Fitting a helical minibinder to a BIG2 domain-containing protein

How could a small helical protein hold a surface that mixed oil with charge? The site on this BIG2 domain-containing protein from Aliivibrio sifiae lay largely along β-strands, with methionine and isoleucine next to arginine, lysine and asparagine. A binder had to cover the nonpolar side chains without leaving polar groups buried and unpaired.

The target sequence: MGHKLFPKYCLIIIVSGVLFACNFGNENDFKQSSRLVVFVGDEKNLQSAIKYSNGCTLDMTNKVQWHSSDPVYGSVDKGVLRAQRIGSTAITAHFDGMESENNIVFKVVDVKLQSIRLIPSSSTTSLDNTIRLMAMGKYTNNTNAKLFDISWVSSNPEVATVSNIGLVTPVAAGEATITVTVKNKIGVSKITVTDEKLDSSRVPLLGLLW

The starting binder: MEKIKEFEEKIKGALSGKSNEFLKGYYEEFKEIVKNLSEEEKEKEAKIYLKNLPEILEVFKEDE

Structure prediction before any mutation:
């Protein structure tokens, strides 16, 4: 209220990760997207600052009162947004009767892993051939992506083993199921290993038989 | 050689008329992996990618 007689300043909010200090450059360096997408269950770190006309900023993240227009969709506390349900909410900060000059609108979407498919889903191979499996995740927004850093399990390692990158190595004739589990979703691939004759010529142990 | 050309034709056919970011990435991955391989090694990689492609395409049919 009485600050009209002092140097101009404003309260702003941003998504964390922008470097702050006295910035003698372009004011546009602090510009943040006013509309962002977040996923249900995510947290986003926000910052609030007083920005002075000389380009310097003062961190206010722990001093402002944070406000969410629709806390059911996304709540905010001490600069942490918690995305809760599909919907939209606008985040502002308040300090000493002043509202932030900008807001950030978060659109909360529900992009969850819906299913896992291992490709190929079944294979037959001989003892000297490996198989490379790919784990493909399908998400609720109808997108698909390779899954990485996942755990691979063989139902029968005496028949076929699997590496941490999905490389299946036959061990003996039989059947094994390779399984990947992420959260509560399961993908499987059936591996059949045969004693079928090798594609390449065998060299007898002594060579004298030939 | 034959399998490389066959994969490229099928993946480009699957991409025509409809944007699909997964298939674009699958093709770009193939191109990156094979760029420094011998022709024999390229053919081996193409066989793997070609063998898996029909099952990948089945995933997209489930979305329709």
């Amino acid at each position: 209220m009485g600050h009209k007689l002092f140097p101009k300043y404003c309260l702003i909010i941003i998504v964390s990760g922008v470097l702050f200090a006295c910035n003698f450059g372009n004011e546009n360096d602090f510009k943040q997207s006013s509309r962002l997408v977040v996923f249900v269950g995510d947290e986003k770190n926000l910052q609030s600052a007083i920005k002075y006309s000389n380009g310097c900023t003062l961190d206010m993240t722990n001093k402002v009162q944070w406000h969410s227009s629709d806390p059911v969709y996304g709540s905010v506390d001490k600069g942490v947004l918690r995305a809760q349900r599909i919907g939209s909410t606008a985040i502002t900060a308040h300090f000493d009767g002043m509202e932030s000059e900008n807001n950030i609108v978060f659109k909360v979407v529900d992009v969850k892993l819906q299913s896992i498919r291992l490709i190929p889903s079944s294979s037959t191979t001989s003892l000297d051939n490996t198989i490379r499996l790919m784990a493909m995740g399908k998400y609720t927004n109808n997108t698909n992506a390779k899954l990485f850093d996942i755990s691979w399990v063989s139902s029968n390692p005496e028949v076929a083993t699997v590496s941490n990158i999905g490389l299946v190595t036959p061990v003996a004739a039989g059947e094994a199921t390779i399984t990947v589990t992420v959260k509560n979703k399961i993908g499987v691939s059936k591996i059949t290993v045969t004693d079928e004759k090798l594609d390449s010529s065998r060299v007898p142990l002594l060579g004298l038989l030939w | 050689m034959e399998k490389i050309k066959e994969f490229e034709e099928k993946i480009k056919g699957a991409l025509s008329g409809k944007s699909n970011e997964f298939l674009k990435g699958y093709y770009e991955e193939f191109k990156e992996i094979v760029k420094n391989l011998s022709e024999e090694e390229k053919e081996k990689e193409a066989k793997i990618y070609l063998k898996n492609l029909p099952e990948i395409l089945e995933v997209f049919k489930e979305d329709e």

Every structure and outcome here was computed, and none was confirmed by experiment. A script chose the mutations, applying each set to the incumbent, the best design up to that point. Binder positions ran to 64, and all the target residues discussed were numbered above 100.

Step 1. The mutations p.Glu55Ile/p.Asp63Asn removed two acids from binder helix 3. Glu55 had rested against the target's Ile119, Pro120 and Ser121, hydrogen-bonding to the serine, while Asp63 had formed a salt bridge with Lys138. Predicted affinity was much lower, and the starting design stayed. The variant could not be placed reliably; perhaps nothing in it compensated for the lost polar links.

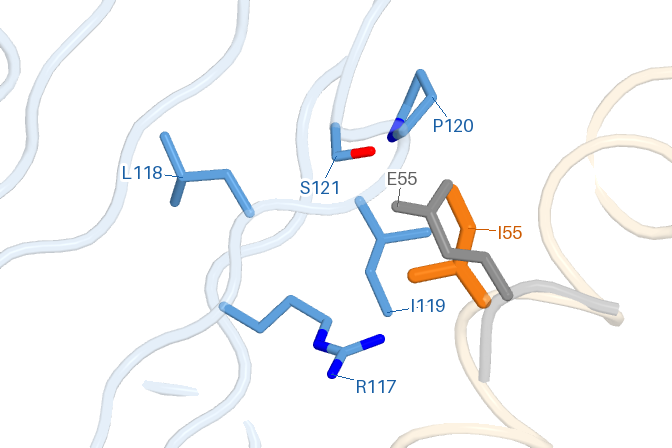
The mutation p.Glu55Ile, overlaid on the incumbent's pose near target Ile119, Pro120 and Ser121, with the old side chain gray, the new one orange and target residues blue. The close-ups each come from a single predicted structure, whose polar contacts are dashed; the description keeps to bonds found in a majority of the models.

Step 2. In p.Glu29Ala/p.Glu62Tyr, the binder exchanged glutamates on helices 2 and 3 that had paired with target Lys146 and Arg117, respectively. Predicted affinity fell sharply, and no dependable pose emerged. Neither replacement was charged, so losing both salt bridges together was a plausible cause.

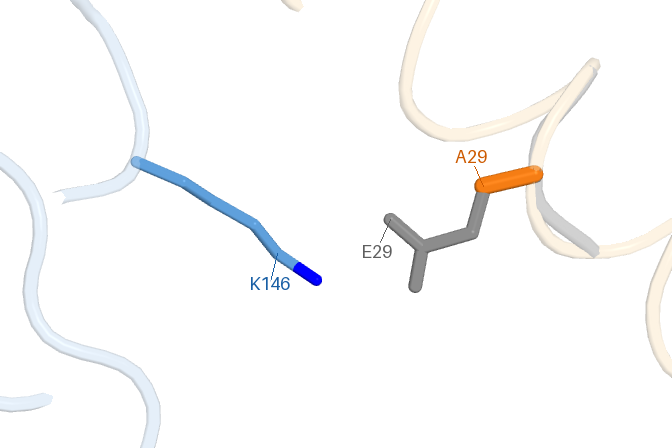
The mutation p.Glu29Ala beside target Lys146, overlaid on the incumbent's pose.

Step 3. Next came p.Ile48Glu/p.Asp63Phe, on helix 3. Ile48 had only grazed target Arg132, and Asp63 had paired with Lys138. The result was a far lower predicted affinity, with the binder's position uncertain. An acid near arginine might have looked attractive, but any benefit was hidden, possibly by the cost of putting a ring in polar surroundings at 63.

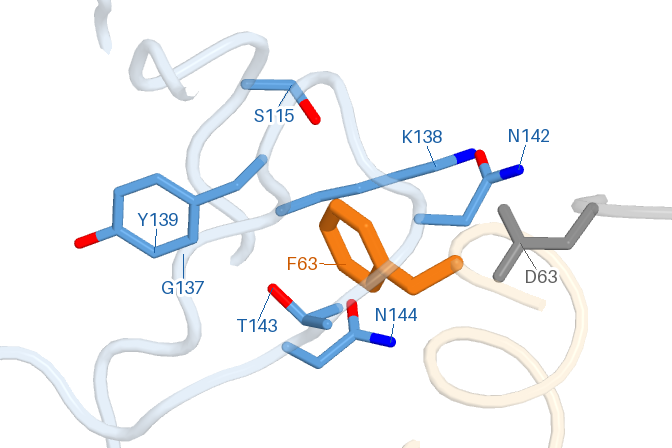
The mutation p.Asp63Phe near target Lys138, Thr143 and Asn144, overlaid on the incumbent's pose.

Step 4. The pair p.Phe22Leu/p.Glu62Leu replaced Arg117's partner and a helix 2 ring that had lain across target Met134, Met136, Asn144, Ala145 and Lys146. Predicted affinity was again much lower. No trustworthy complex was available to inspect, though leucine probably covered that broad patch less well than a flat ring.

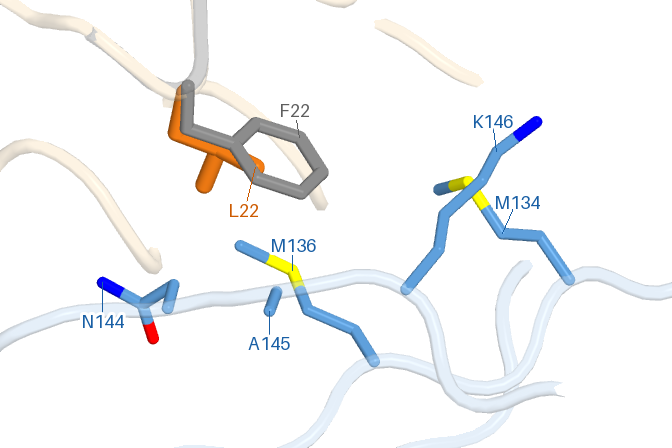
The mutation p.Phe22Leu by target Met134, Met136 and Asn144, overlaid on the incumbent's pose.

Step 5. With p.Phe22Met/p.Glu45Met/p.Ile56Gln/p.Phe60Met, the changes reached beyond Phe22's patch into helix 3. There Glu45 had paired with target Arg132, Ile56 had touched Ile119 and Met134, and Phe60 had met Met136 and Asn144. Predicted affinity dropped steeply, leaving no clear pose. A polar amide amid nonpolar packing was one suspect among several.

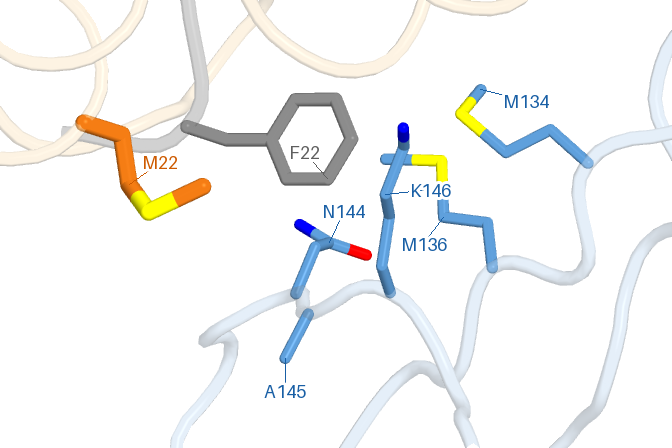
The mutation p.Phe22Met by target Met134, Met136 and Asn144, overlaid on the incumbent's pose.

Step 6. The set p.Phe22Trp/p.Glu55Gln/p.Glu58Leu/p.Phe60Tyr altered both rings on target Met136, the hydrogen-bond partner of Ser121, and Glu58, which had just brushed Arg117. Predicted affinity was lower, though by less than in the earlier steps. Keeping aromatic character may have limited the loss, but the pose was too uncertain to tell.

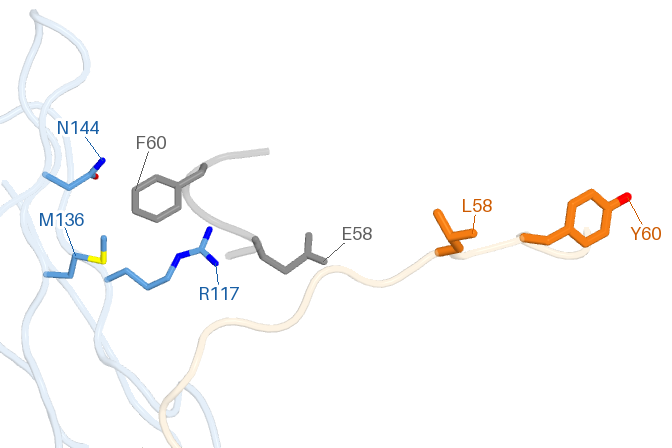
The mutations p.Glu58Leu/p.Phe60Tyr near target Arg117, Met136 and Asn144, overlaid on the incumbent's pose.

Step 7. In p.Phe22Asp/p.Glu45Gly/p.Phe60Tyr/p.Glu62Met, the same rings changed along with the acids paired to target Arg132 and Arg117. Much lower predicted affinity followed, and the binder found no settled placement. Aspartate was probably ill suited to the methionine patch, and glycine may have loosened helix 3.

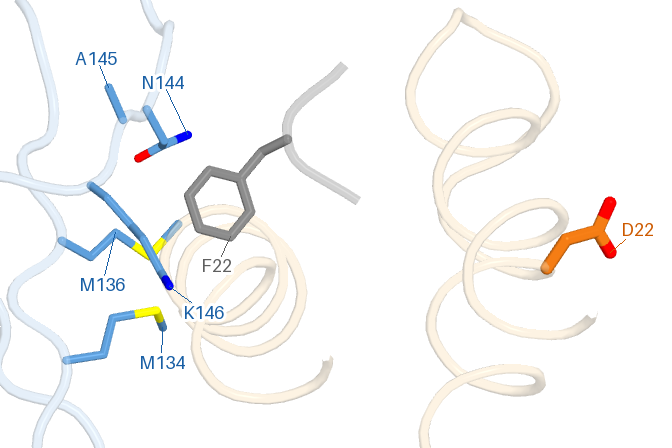
The mutation p.Phe22Asp by target Met134, Met136 and Lys146, overlaid on the incumbent's pose.

Step 8. The combination p.Glu29Ser/p.Glu55Pro/p.Phe60Tyr/p.Glu62Tyr replaced the binder's partners for Lys146, Ser121 and Arg117, plus a ring on Met136. Predicted affinity came out plainly lower, without a reliable pose. Proline tends to disrupt helices, and two salt bridges were gone; why the loss was milder than in step 2 remained unexplained.

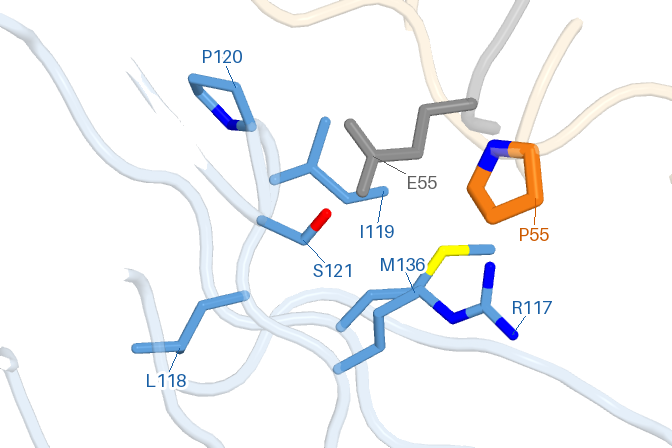
The mutation p.Glu55Pro near target Ile119, Pro120 and Ser121, overlaid on the incumbent's pose.

Step 9. The mutations p.Ile56Leu/p.Val59Lys fell one helical turn apart. Ile56 had contacted target Ile119 and Met134, and Val59 had leaned on Arg117 and Met136. Predicted affinity was far lower and the docking doubtful. Lysine brought a positive charge toward arginine and methionine, which made it a likelier cause than the swap between isomers.

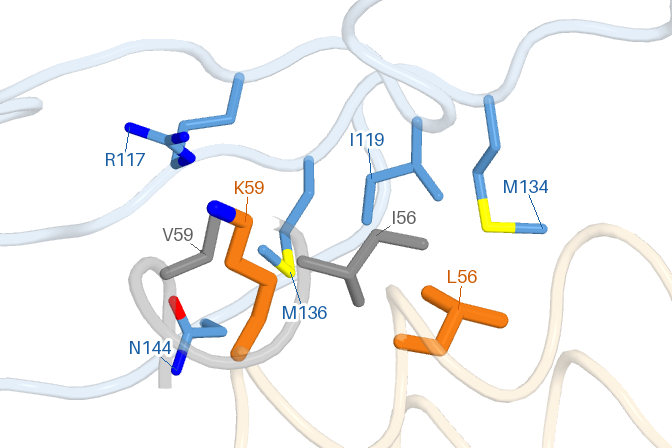
The mutations p.Ile56Leu/p.Val59Lys with target Arg117, Ile119, Met134 and Met136.

Step 10. The set p.Ile48Leu/p.Asn52Tyr/p.Ile56Val/p.Phe60Leu ran down one face of helix 3, whose residues had in turn skimmed target Arg132, touched Ile119, bridged Ile119 and Met134, and met Met136 and Asn144. Predicted affinity suffered a large fall, and no convincing pose remained. Tyrosine may have crowded position 52, while valine offered less reach at 56.

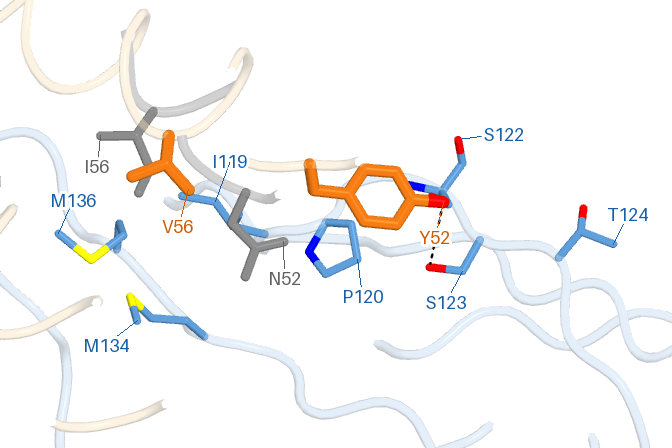
The mutations p.Asn52Tyr/p.Ile56Val with target Ile119, Pro120, Met134 and Met136.

Step 11. With p.Glu29Asp/p.Glu45Trp/p.Ile56Arg/p.Val59Trp, the binder changed its salt-bridge partners for Lys146 and Arg132 and two branched residues over Ile119 and the target methionines. Predicted affinity was much lower. The complex was poorly defined, but arginine at 56 probably paid for bringing charge into nonpolar packing, and the tryptophans may have been too bulky.

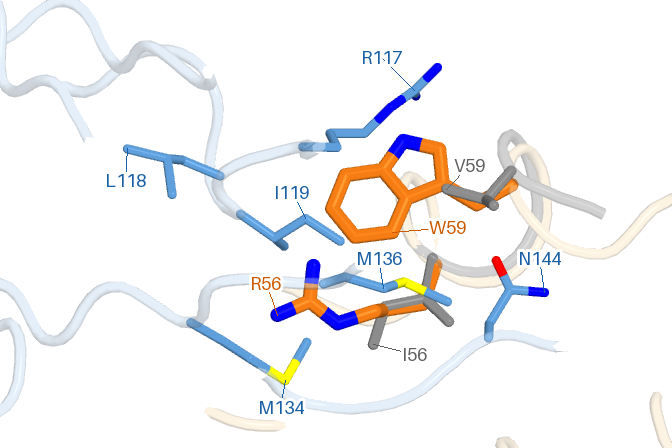
The mutations p.Ile56Arg/p.Val59Trp near target Arg117, Ile119, Met134 and Met136, overlaid on the incumbent's pose.

Step 12. The pair p.Phe22Leu/p.Glu55Met exchanged the ring over the target methionines and the acid bonded to Ser121. Once more, predicted affinity was far lower and the pose unresolved. Leucine at 22 had now accompanied two large losses with different companions, which strengthened the suspicion that the ring mattered.

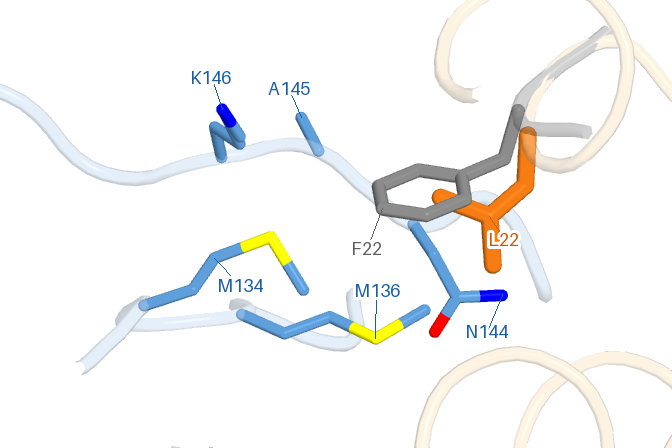
The mutation p.Phe22Leu by target Met134, Met136, Ala145 and Lys146, overlaid on the incumbent's pose.

Step 13. In p.Glu55Val/p.Ile56Ala, two neighbors on target Ile119 changed; the first had also reached Pro120 and Ser121, the second Met134. Predicted affinity sank well below that of the incumbent, still the starting design. No secure pose was found, and alanine may simply have been too short to fill the space at 56.

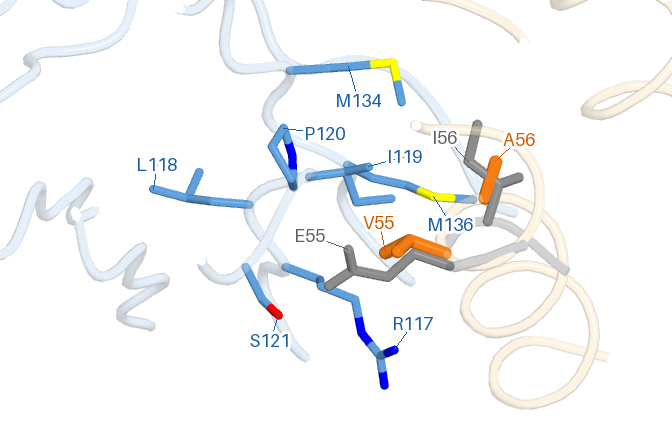
The mutations p.Glu55Val/p.Ile56Ala near target Ile119, Ser121 and Met134, overlaid on the incumbent's pose.

Step 14. The set p.Ile48Met/p.Glu55Ile/p.Phe60Ala/p.Asp63Asn replaced the binder's partners for Ser121 and Lys138, as in step 1, along with Ile48, at the fringe of Arg132, and Phe60, on Met136 and Asn144. Predicted affinity was much higher, and this design became the incumbent. Met48 nestled against target Thr130, Ile131, Arg132 and Leu167, Ile55 retained Ile119, and Ala60 made no lasting contact. Asn63 touched Thr143 and hydrogen-bonded to Asn144, including its backbone. Elsewhere, binder Asn52 gained a hydrogen bond to the backbone of Arg132, Glu29 settled against Lys146 and Lys44 met Thr130, while Val59 and Glu62 let go of Arg117. The comparison with step 1 credited Met48 and Ala60 jointly with the reversal. A flexible nonpolar chain at one end and less bulk at the other probably let the helix reseat.

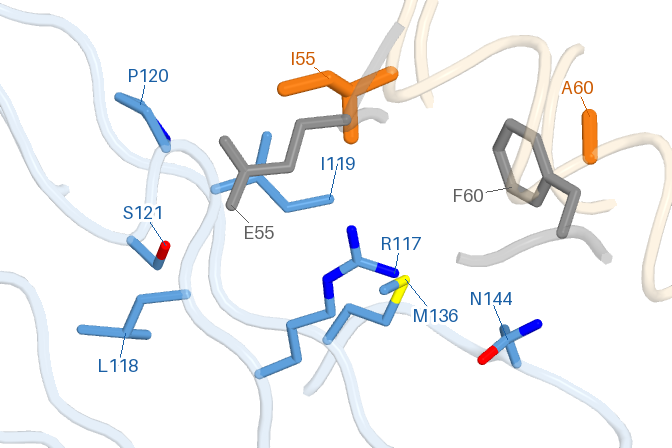
The mutations p.Glu55Ile/p.Phe60Ala with target Ile119, Ser121, Met136 and Asn144.

Step 15. The pair p.Ile4Val/p.Ile56Leu changed a helix 1 residue with no persistent target contact and one that, in the new incumbent, touched Ile119. Predicted affinity was higher, and both mutations were kept. Val4 stayed clear of the target, while Leu56 lay against Met134. Binder Tyr26 gained contact with Lys146 and a hydrogen bond to the backbone of Ala135, and Ile33 reached Ile165; Phe22 left Met134 and Lys44 left Thr130. Leucine's different branching may have helped helix 2 settle, although an indirect effect of Val4 could not be excluded. Leu56 had also appeared in the loss at step 9, suggesting that Lys59 or the older background was responsible there.

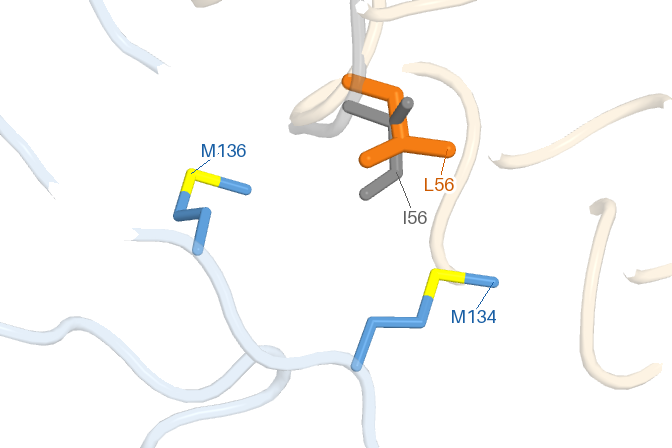
The mutation p.Ile56Leu with target Met134 and Met136, the earlier binder overlaid on the new pose.

The design from step 15 was the best overall, with a confidently modelled interface and a predicted affinity far higher than at the start. It carried p.Ile4Val/p.Ile48Met/p.Glu55Ile/p.Ile56Leu/p.Phe60Ala/p.Asp63Asn.

Its sequence: MEKVKEFEEKIKGALSGKSNEFLKGYYEEFKEIVKNLSEEEKEKEAKMYLKNLPILLEVAKENE

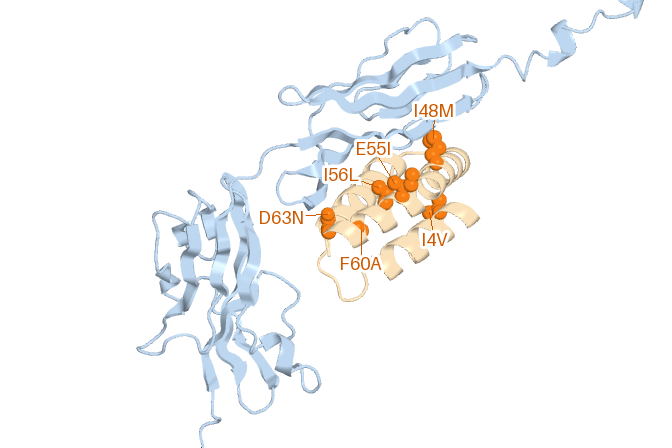
The whole final complex, with the target pale blue, the binder pale orange and the side chains changed from the start as orange spheres.

What, then, did this target want? The predictions favored nonpolar and aromatic cover for its methionines: binder Phe22 and Val59 on Met136, and Tyr26, Tyr49 and Leu56 on Met134. Around these, they favored methionine at 48 reaching Leu167 and isoleucine at 55 on Ile119, together with a small residue at 60. Polar groups had specific partners. Glu29 and Glu45 paired with target Lys146 and Arg132, while Tyr26, Asn52 and Asn63 hydrogen-bonded to the backbone at Ala135, Arg132 and Asn144. The original links to Ser121, Lys138 and Arg117 were dispensable in that arrangement.

The predictions leaned against replacing Phe22, making position 56 polar or smaller, putting charge or bulk at 59, and giving up the acids at 29 and 45. Since no mutation was tried alone, each of those cautions remained an inference. Above all, they favored judging side chains in combination, because Ile55, Leu56 and Asn63 each appeared both in a large predicted loss and in the best design.